# Reading a minibinder interface, edit by edit

The starting design is an 80-residue minibinder directed at a DUF1876 domain-containing protein from Arthrobacter. All structures and outcomes here are computed predictions, not measurements.

Target: MPYRSKKLLEQWVSEFIATSDDSPSGIEVLRHDGGAGADTGLVVMRMTDLPSDVYLYPAGPGDPNWEVNFGPRERDLTMSAAKLRNLAKELTQAAALCEFLEAKSAHHTPGSGHMTAP

Starting design: SLLASYPMRLGGRLYAYVKDGDEYYVMVYDLRTRRIEKRPMTREDAEQHFAHMRRASPGLIRVFDSEEEVVRYVREVARR

The predicted pose of the binder on its target:
């Protein structure tokens, strides 16, 4: 059973969206470590001006800290100033989501009694 | 032949989603132990990952002749 299941992460993402004035346009949670020993779902945030989505995942099993992964690029990235300003806004949103998930993880992990830590 | 996604580095592991005929799994490489394991996935879950990867960058889904080639690719990416 995953430590931070897809369902749990969907609940956390819903809370983030409900309490945020400037939430990202699209956040999706995927199962990616299916089968026995699954740890955590994968949080995917859509980006308008990057060629890839942004992926949020814990730094390690049971770790309350999260990391943001930008996938590899096939090409150079070239942007106008306007697109770059919008990207900065989206990066700020990604950081806020990451911080929110860290806060929820910190209160979820040790000795909760409802889910086992790794 | 197999389809495999680019191995994503997440939480100390690389994750490559694989479609081999009707079989779907994620190949997980642990950077600390250097071990690879296959974890089965449903078609629905795996196809969601392929859809996201395809939307972001279709060139990051590649065709391989064998699972051994996918393993070599994952180990290659791990060294970068």
């Amino acid at each position: 059973m995953p430590y931070r299941s897809k369902k749990l992460l969907e609940q956390w993402v819903s809370e983030f969206i409900a309490t945020s004035d400037d939430s990202p346009s699209g956040i999706e949670v995927l199962r990616h470590d299916g089968g026995a020993g699954a740890d955590t779902g994968l949080v995917v945030m859509r980006m308008t001006d990057l060629p890839s989505d942004v992926y949020l995942y814990p730094a390690g099993p049971g770790d309350p800290n999260w990391e943001v992964n930008f996938g590899p690029r096939e090409r150079d990235l070239t942007m106008s100033a306007a697109k770059l300003r919008n990207l900065a806004k989206e990066l700020t949103q990604a950081a806020a989501l990451c911080e929110f998930l860290e806060a929820k993880s910190a209160h979820h992990t040790p000795g909760s009694g409802h889910m086992t830590a790794p | 032949s197999l389809l495999a996604s680019y191995p994503m580095r997440l939480g100390g592991r690389l994750y490559a989603y694989v479609k081999d005929g009707d079989e779907y799994y994620v190949m997980v490489y642990d950077l600390r132990t250097r071990r690879i394991e296959k974890r089965p996935m449903t078609r629905e879950d795996a196809e969601q990952h392929f859809a996201h990867m395809r939307r972001a960058s279709p060139g990051l889904i590649r065709v391989f002749d064998s699972e051994e080639e996918v393993v070599r690719y994952v180990r290659e990416v791990a060294r970068r």

The binder's first helix lies across the target's Leu30 and nearby charged residues. Its strands meet the target's His32 and Asp33 loop and a patch around Leu42 and Tyr57, while the loop after the helix reaches the target's Pro72 and Glu74. Every edit is made in the binder, on the running best.

## Variant 1

Binder His52, in the first helix, hydrogen-bonds to target Glu28 and Asp53 and rests on Leu30 and Val44. What does histidine 52 to arginine do to the bound state?

Result: It is predicted to be stabilised, and the edit is kept. Arginine forms salt bridges with both acids, which probably outweigh its closeness to the target's positive Arg46.

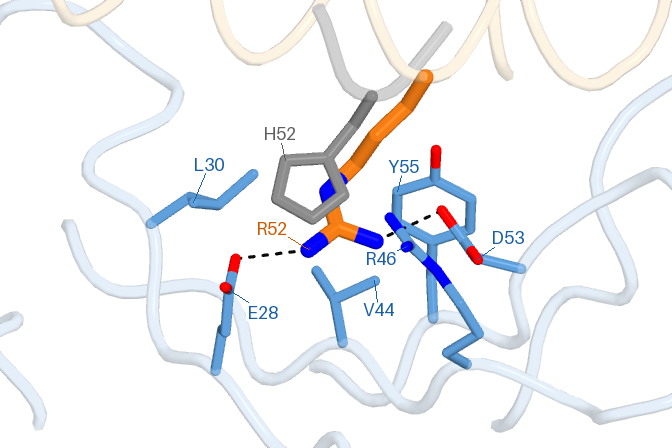
Histidine 52 to arginine near target Glu28, Arg46 and Asp53, with the old side chain gray, the new one orange and target residues blue. Here and below, any dashes link polar atoms that lie close in one sampled model; the text goes by what most predictions agree on, which may be fewer bonds.

## Variant 2

Binder Arg39, on a strand, forms a salt bridge with target Asp33 and touches Gly34. Is the arginine 39 to glutamate variant a tighter or a looser binder?

Result: Looser, by prediction. Glutamate touches only target Gly34 and Gly35, and its negative charge is probably unwelcome near Asp33.

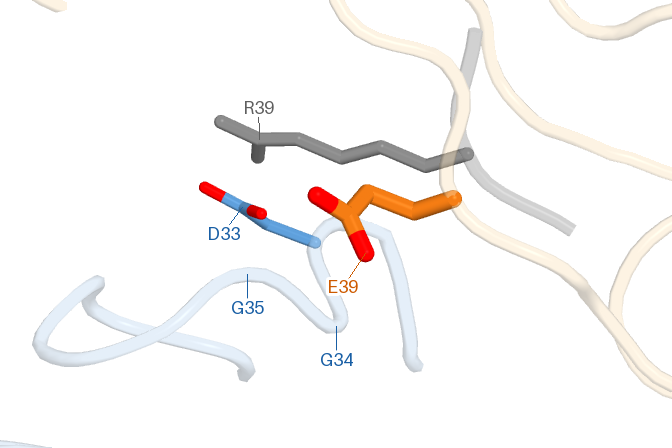
Arginine 39 to glutamate beside target Asp33, Gly34 and Gly35.

## Variant 3

Were the binder to carry arginine 39 to tyrosine, replacing that same partner of target Asp33, how would it fare?

Result: Likely on par with the running best, so arginine stays. Tyrosine lies against target Asp33, Gly34 and Gly35. Packing apparently can replace the salt bridge, suggesting that glutamate's trouble was its charge.

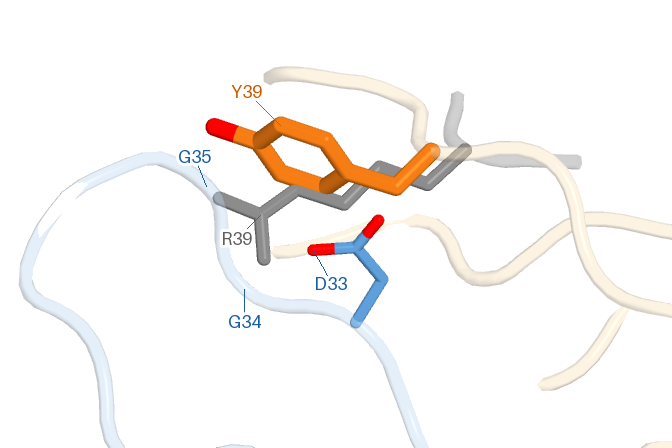
Arginine 39 to tyrosine beside target Asp33, Gly34 and Gly35.

## Variant 4

Binder His49, in the helix, sits on target Leu30 and His32; Ile61, on a strand, has no lasting target contact. How do histidine 49 to phenylalanine and isoleucine 61 to valine alter recognition?

Result: Predicted recognition improves, and both edits are carried forward. Phenylalanine keeps those contacts and adds target Leu42, while valine stays clear. Better hydrophobic packing is plausible, but this pair alone cannot assign credit.

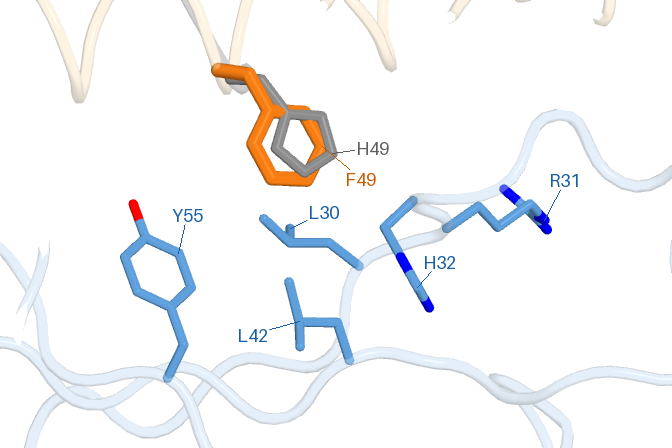
Histidine 49 to phenylalanine among target Leu30, His32 and Leu42.

## Variant 5

In the binder's helix, Gln48 grazes target Glu28 and Leu30, and Arg52 bridges Glu28 and Asp53. How do glutamine 48 to arginine and arginine 52 to histidine affect the bound state?

Result: It is destabilised in the model. Arg48 gains a salt bridge to target Glu28, but His52 offers the two acids only hydrogen bonds. The new bridge apparently cannot make up for those lost.

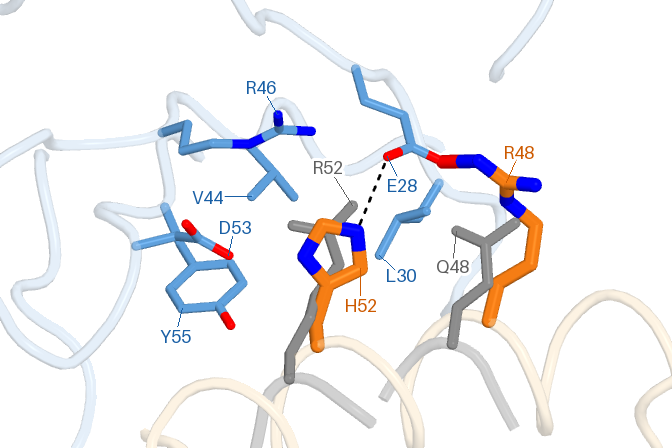
Glutamine 48 to arginine and arginine 52 to histidine near target Glu28, Leu30 and Asp53.

## Variant 6

Binder Lys19, on a strand, makes no persistent contact with the target. Does lysine 19 to arginine give a tighter or a looser binder?

Result: Neither; predicted affinity is about the same, and lysine stays. Arginine keeps the charge and also remains off the interface.

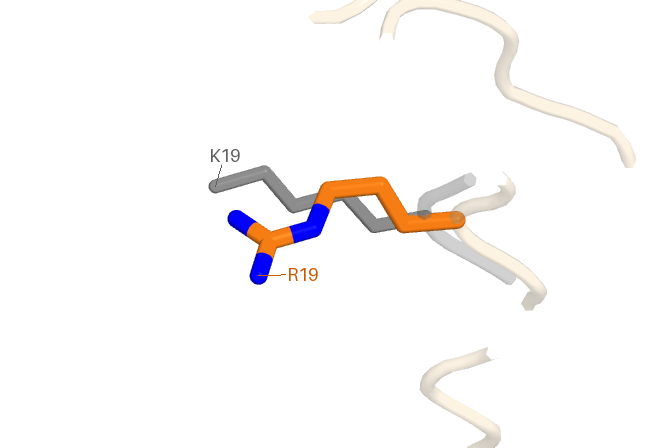
Lysine 19 to arginine, with no target residue close enough to draw.

## Variant 7

Binder Tyr6, in a loop, leans on target Pro72. How would a binder with tyrosine 6 to arginine fare?

Result: Likely level with the running best, which is retained. Arginine also leans on target Pro72, as binder Met8 now does, so an aromatic ring seems unnecessary here.

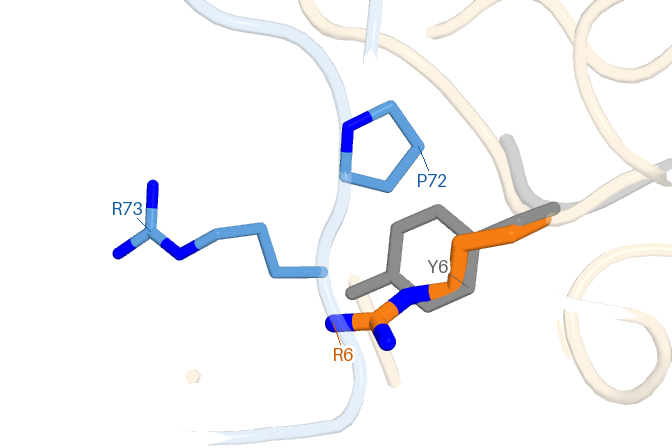
Tyrosine 6 to arginine beside target Pro72 and Arg73.

## Variant 8

Binder Met41, in a loop, brushes target Arg31, His32 and Gly34, while Arg52 pairs with Glu28 and Asp53. How do methionine 41 to leucine and arginine 52 to histidine alter recognition?

Result: Predicted recognition worsens greatly. Leucine settles against target Arg31, histidine gives up the salt bridges, and binder Tyr17 and Phe49 lose contacts with target His32. Variant 1 suggests histidine costs something; leucine's share is unknown.

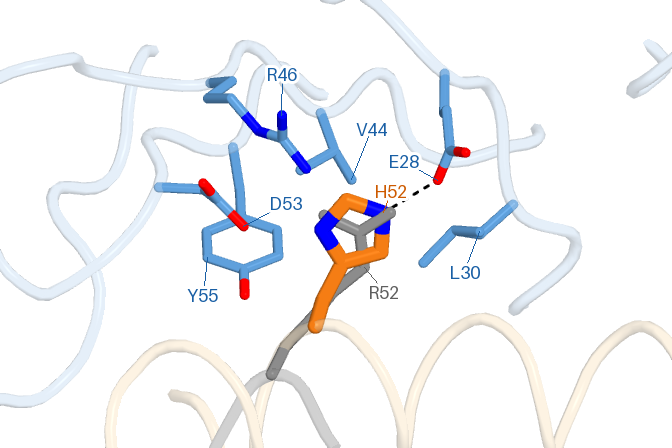
Arginine 52 to histidine near target Glu28, Val44 and Asp53.

## Variant 9

In the binder's helix, Gln48 skims target Glu28 and Leu30, and Ala56 rests on target Ser52. What do glutamine 48 to arginine and alanine 56 to glycine do to the bound state?

Result: It is predicted to be strongly destabilised. Arg48 again bridges to target Glu28, but Gly56 hardly reaches Pro51 and Ser52. Glycine may loosen the helix as well as removing packing, though neither edit is tested alone.

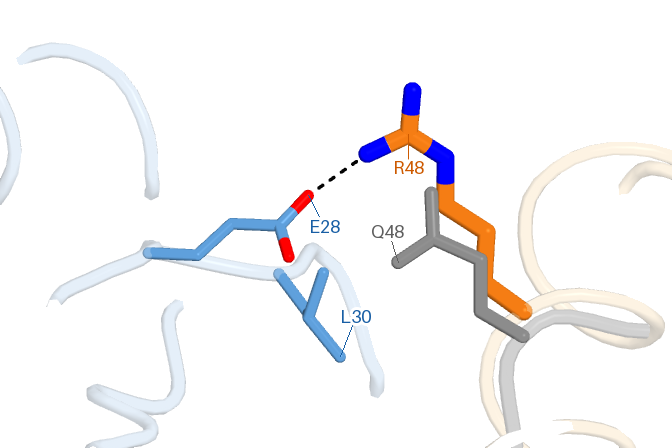
Glutamine 48 to arginine beside target Glu28 and Leu30.

## Variant 10

Binder Tyr6 touches target Pro72, and binder Arg52 holds target Glu28 and Asp53. Do tyrosine 6 to lysine and arginine 52 to asparagine make binding tighter or looser?

Result: Looser, as modelled. Lysine keeps the Pro72 contact and hydrogen-bonds to the backbone of target Arg73. Asparagine, short and neutral, manages only a hydrogen bond to Glu28. Since position 6 tolerated arginine, asparagine is the likelier cause.

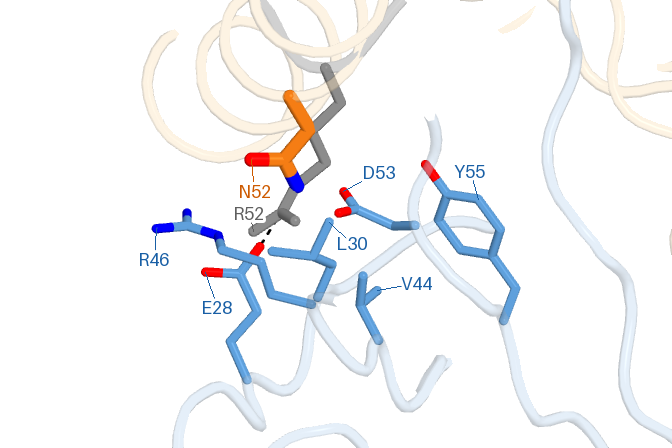
Arginine 52 to asparagine near target Glu28, Leu30 and Asp53.

## Variant 11

Binder Ser57, in the loop after the helix, touches and hydrogen-bonds to target Glu74. Were the binder to carry serine 57 to methionine, how would it fare?

Result: Likely far worse than the running best. Methionine lies against Glu74 without the hydrogen bond, and the binder's contacts around target His32 and Asp33 rearrange. Its bulk may shift how the binder sits.

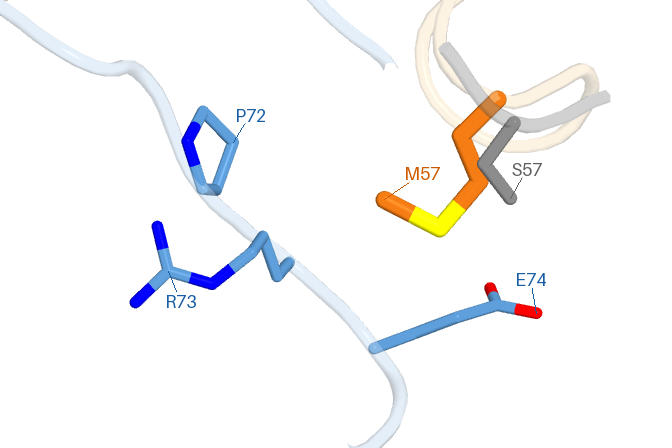
Serine 57 to methionine near target Pro72, Arg73 and Glu74.

## Variant 12

Binder Leu60, in the same loop, sits against target Pro72 and Glu74. How does leucine 60 to lysine alter recognition?

Result: Computed recognition worsens sharply. Lysine only grazes target Ser52 and Pro72, and binder Met53 also loses its contact with Pro72. A flexible, charged side chain seems a poor cover for the nonpolar proline ring.

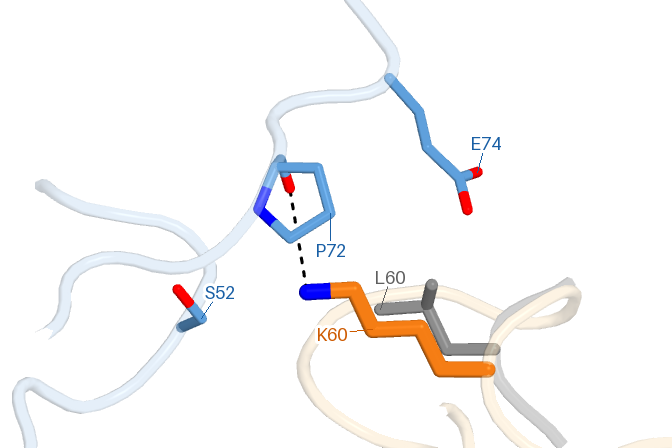
Leucine 60 to lysine near target Ser52, Pro72 and Glu74.

## Variant 13

Binder Ser57 still supplies its hydrogen bond to target Glu74. What is the impact of serine 57 to glycine on the bound state?

Result: It is predicted to be stabilised, and glycine joins the running best. Glycine scarcely meets Glu74, but binder Met8 gains contact with target Pro72, and binder Tyr15 hydrogen-bonds to target Asp33. Methionine and glycine both drop serine's hydrogen bond, so size or backbone freedom probably matters more.

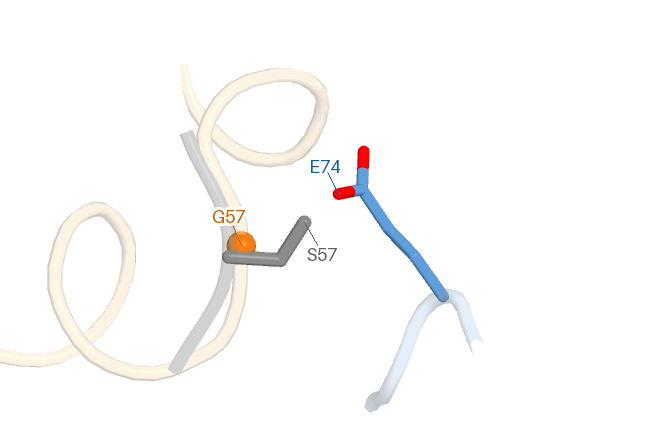
Serine 57 to glycine beside target Glu74.

## Variant 14

Binder Phe49 covers target Leu30, His32 and Leu42. Is the phenylalanine 49 to histidine variant tighter or looser?

Result: It is expected to be looser. Histidine hydrogen-bonds to the backbone of target Arg31 but no longer reaches Leu42. This single reversal supports phenylalanine's part in variant 4, and suggests that hydrophobic coverage is worth more here than that hydrogen bond.

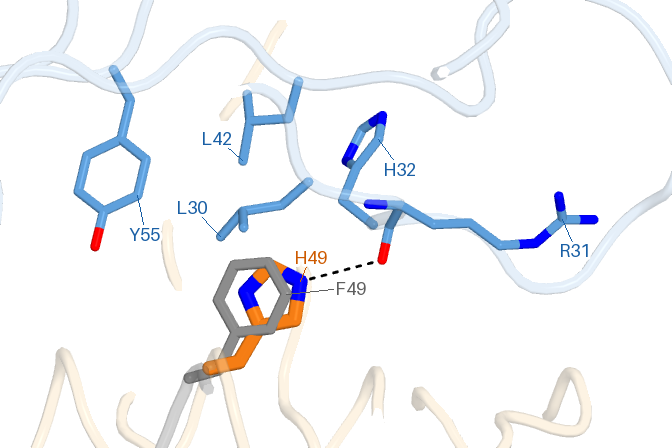
Phenylalanine 49 to histidine among target Leu30, Arg31, His32 and Leu42.

## Variant 15

Binder Asp45, in the helix, makes only glancing contact with target Arg31. How would the binder fare with aspartate 45 to tyrosine?

Result: Likely much worse. Tyrosine presses against Arg31, while binder Tyr15 loses its hold on target Asp33. The large ring may displace that target loop, and removing a negative charge near Arg31 may also hurt.

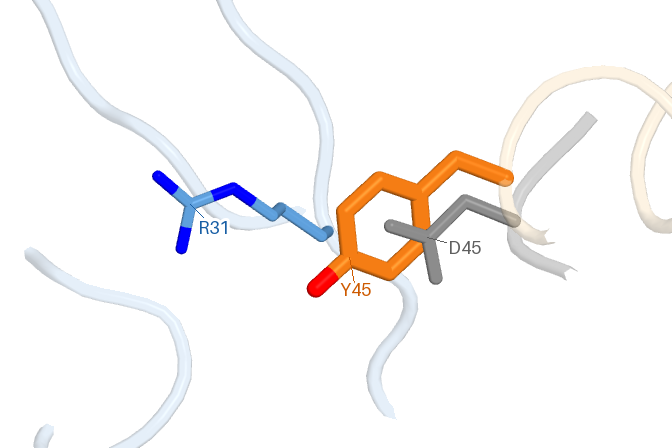
Aspartate 45 to tyrosine beside target Arg31.

## Variant 16

Binder Leu60 remains seated on target Pro72 and Glu74. What does leucine 60 to methionine do to recognition?

Result: Predicted recognition worsens. Methionine touches the same residues, so its own contacts do not explain the drop. Binder Met8 loses target Pro72, and binder Tyr15 its hydrogen bond to target Asp33. Leucine's branched shape may fit better than either methionine or lysine.

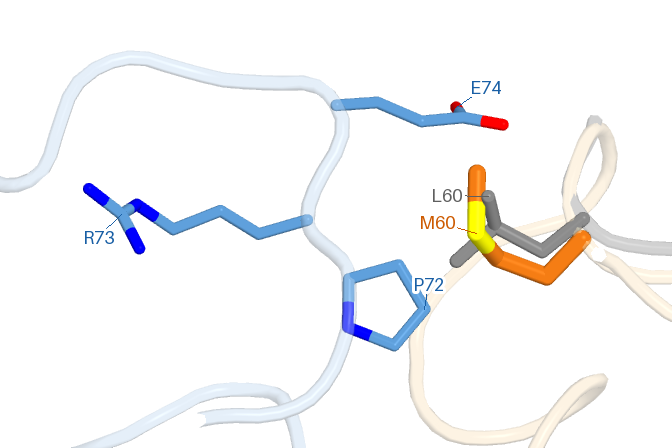
Leucine 60 to methionine near target Pro72, Arg73 and Glu74.

## Variant 17

Binder Leu10, on a strand, nestles against target Leu42, Tyr57 and Asn69. How does leucine 10 to glutamate affect the bound state?

Result: It is predicted to be severely destabilised. The model finds no reliable placement for the binder, so new contacts cannot be described. Burying a carboxylate on this largely hydrophobic patch is probably costly.

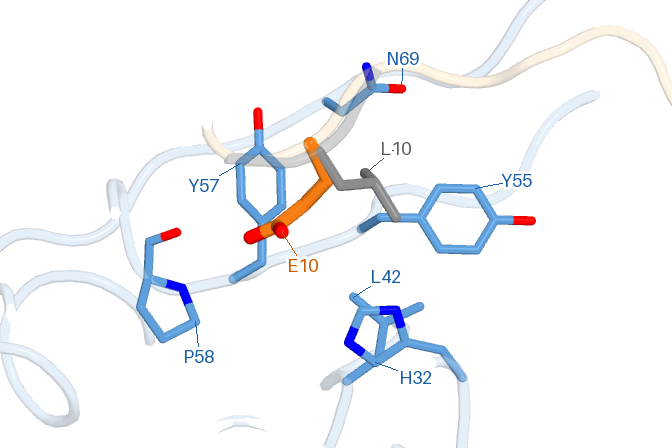
Leucine 10 to glutamate, laid onto the earlier design's pose, near target Leu42, Tyr57 and Asn69.

## Variant 18

Neither binder Ala51, in the helix, nor Phe64, on a strand, stays in touch with the target. Do alanine 51 to glutamate and phenylalanine 64 to leucine tighten or loosen binding?

Result: Neither; computed affinity roughly matches the running best, and the edits are dropped. Glutamate forms a salt bridge with target Arg46, while leucine stays away. Solvent exposure or the loss of binder Tyr15's hydrogen bond to target Asp33 may offset the bridge.

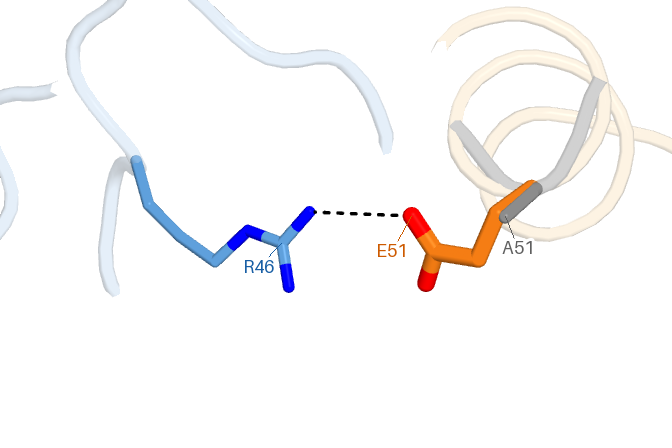
Alanine 51 to glutamate beside target Arg46.

## The overall best design

Variant 13 is the overall best, with a confidently modelled interface and far better predicted binding than the start. It carries histidine 49 to phenylalanine, histidine 52 to arginine, serine 57 to glycine and isoleucine 61 to valine, the last never tested alone.

Final design: SLLASYPMRLGGRLYAYVKDGDEYYVMVYDLRTRRIEKRPMTREDAEQFFARMRRAGPGLVRVFDSEEEVVRYVREVARR

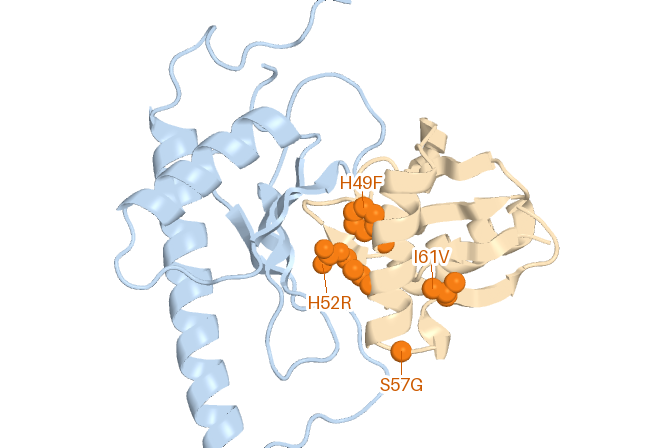
The final complex, with the target pale blue, the binder pale orange and side chains that differ from the start as orange spheres.

## What this target wants

The predictions favor hydrophobic binder residues at three sites: Leu10 against target Leu42 and Tyr57, Phe49 across target Leu30, His32 and Leu42, and Leu60 on target Pro72. They also favor arginine at binder position 52, bridging target Glu28 and Asp53, and glycine at binder position 57. Binder Tyr15, Tyr17 and Arg39 hold the target's His32 and Asp33 loop, with tyrosine an acceptable substitute at 39. Binder positions 6 and 19 tolerate arginine without gain.

In the binder, the predictions argue against glutamate at 10 or 39, tyrosine at 45, histidine at 49 or 52, methionine at 57, and lysine or methionine at 60. Variants adding a salt bridge from position 48 or 51, always alongside another edit, bring no predicted benefit. Above all, the models favor preserving the hydrophobic contacts and the pairing with the target's two acids.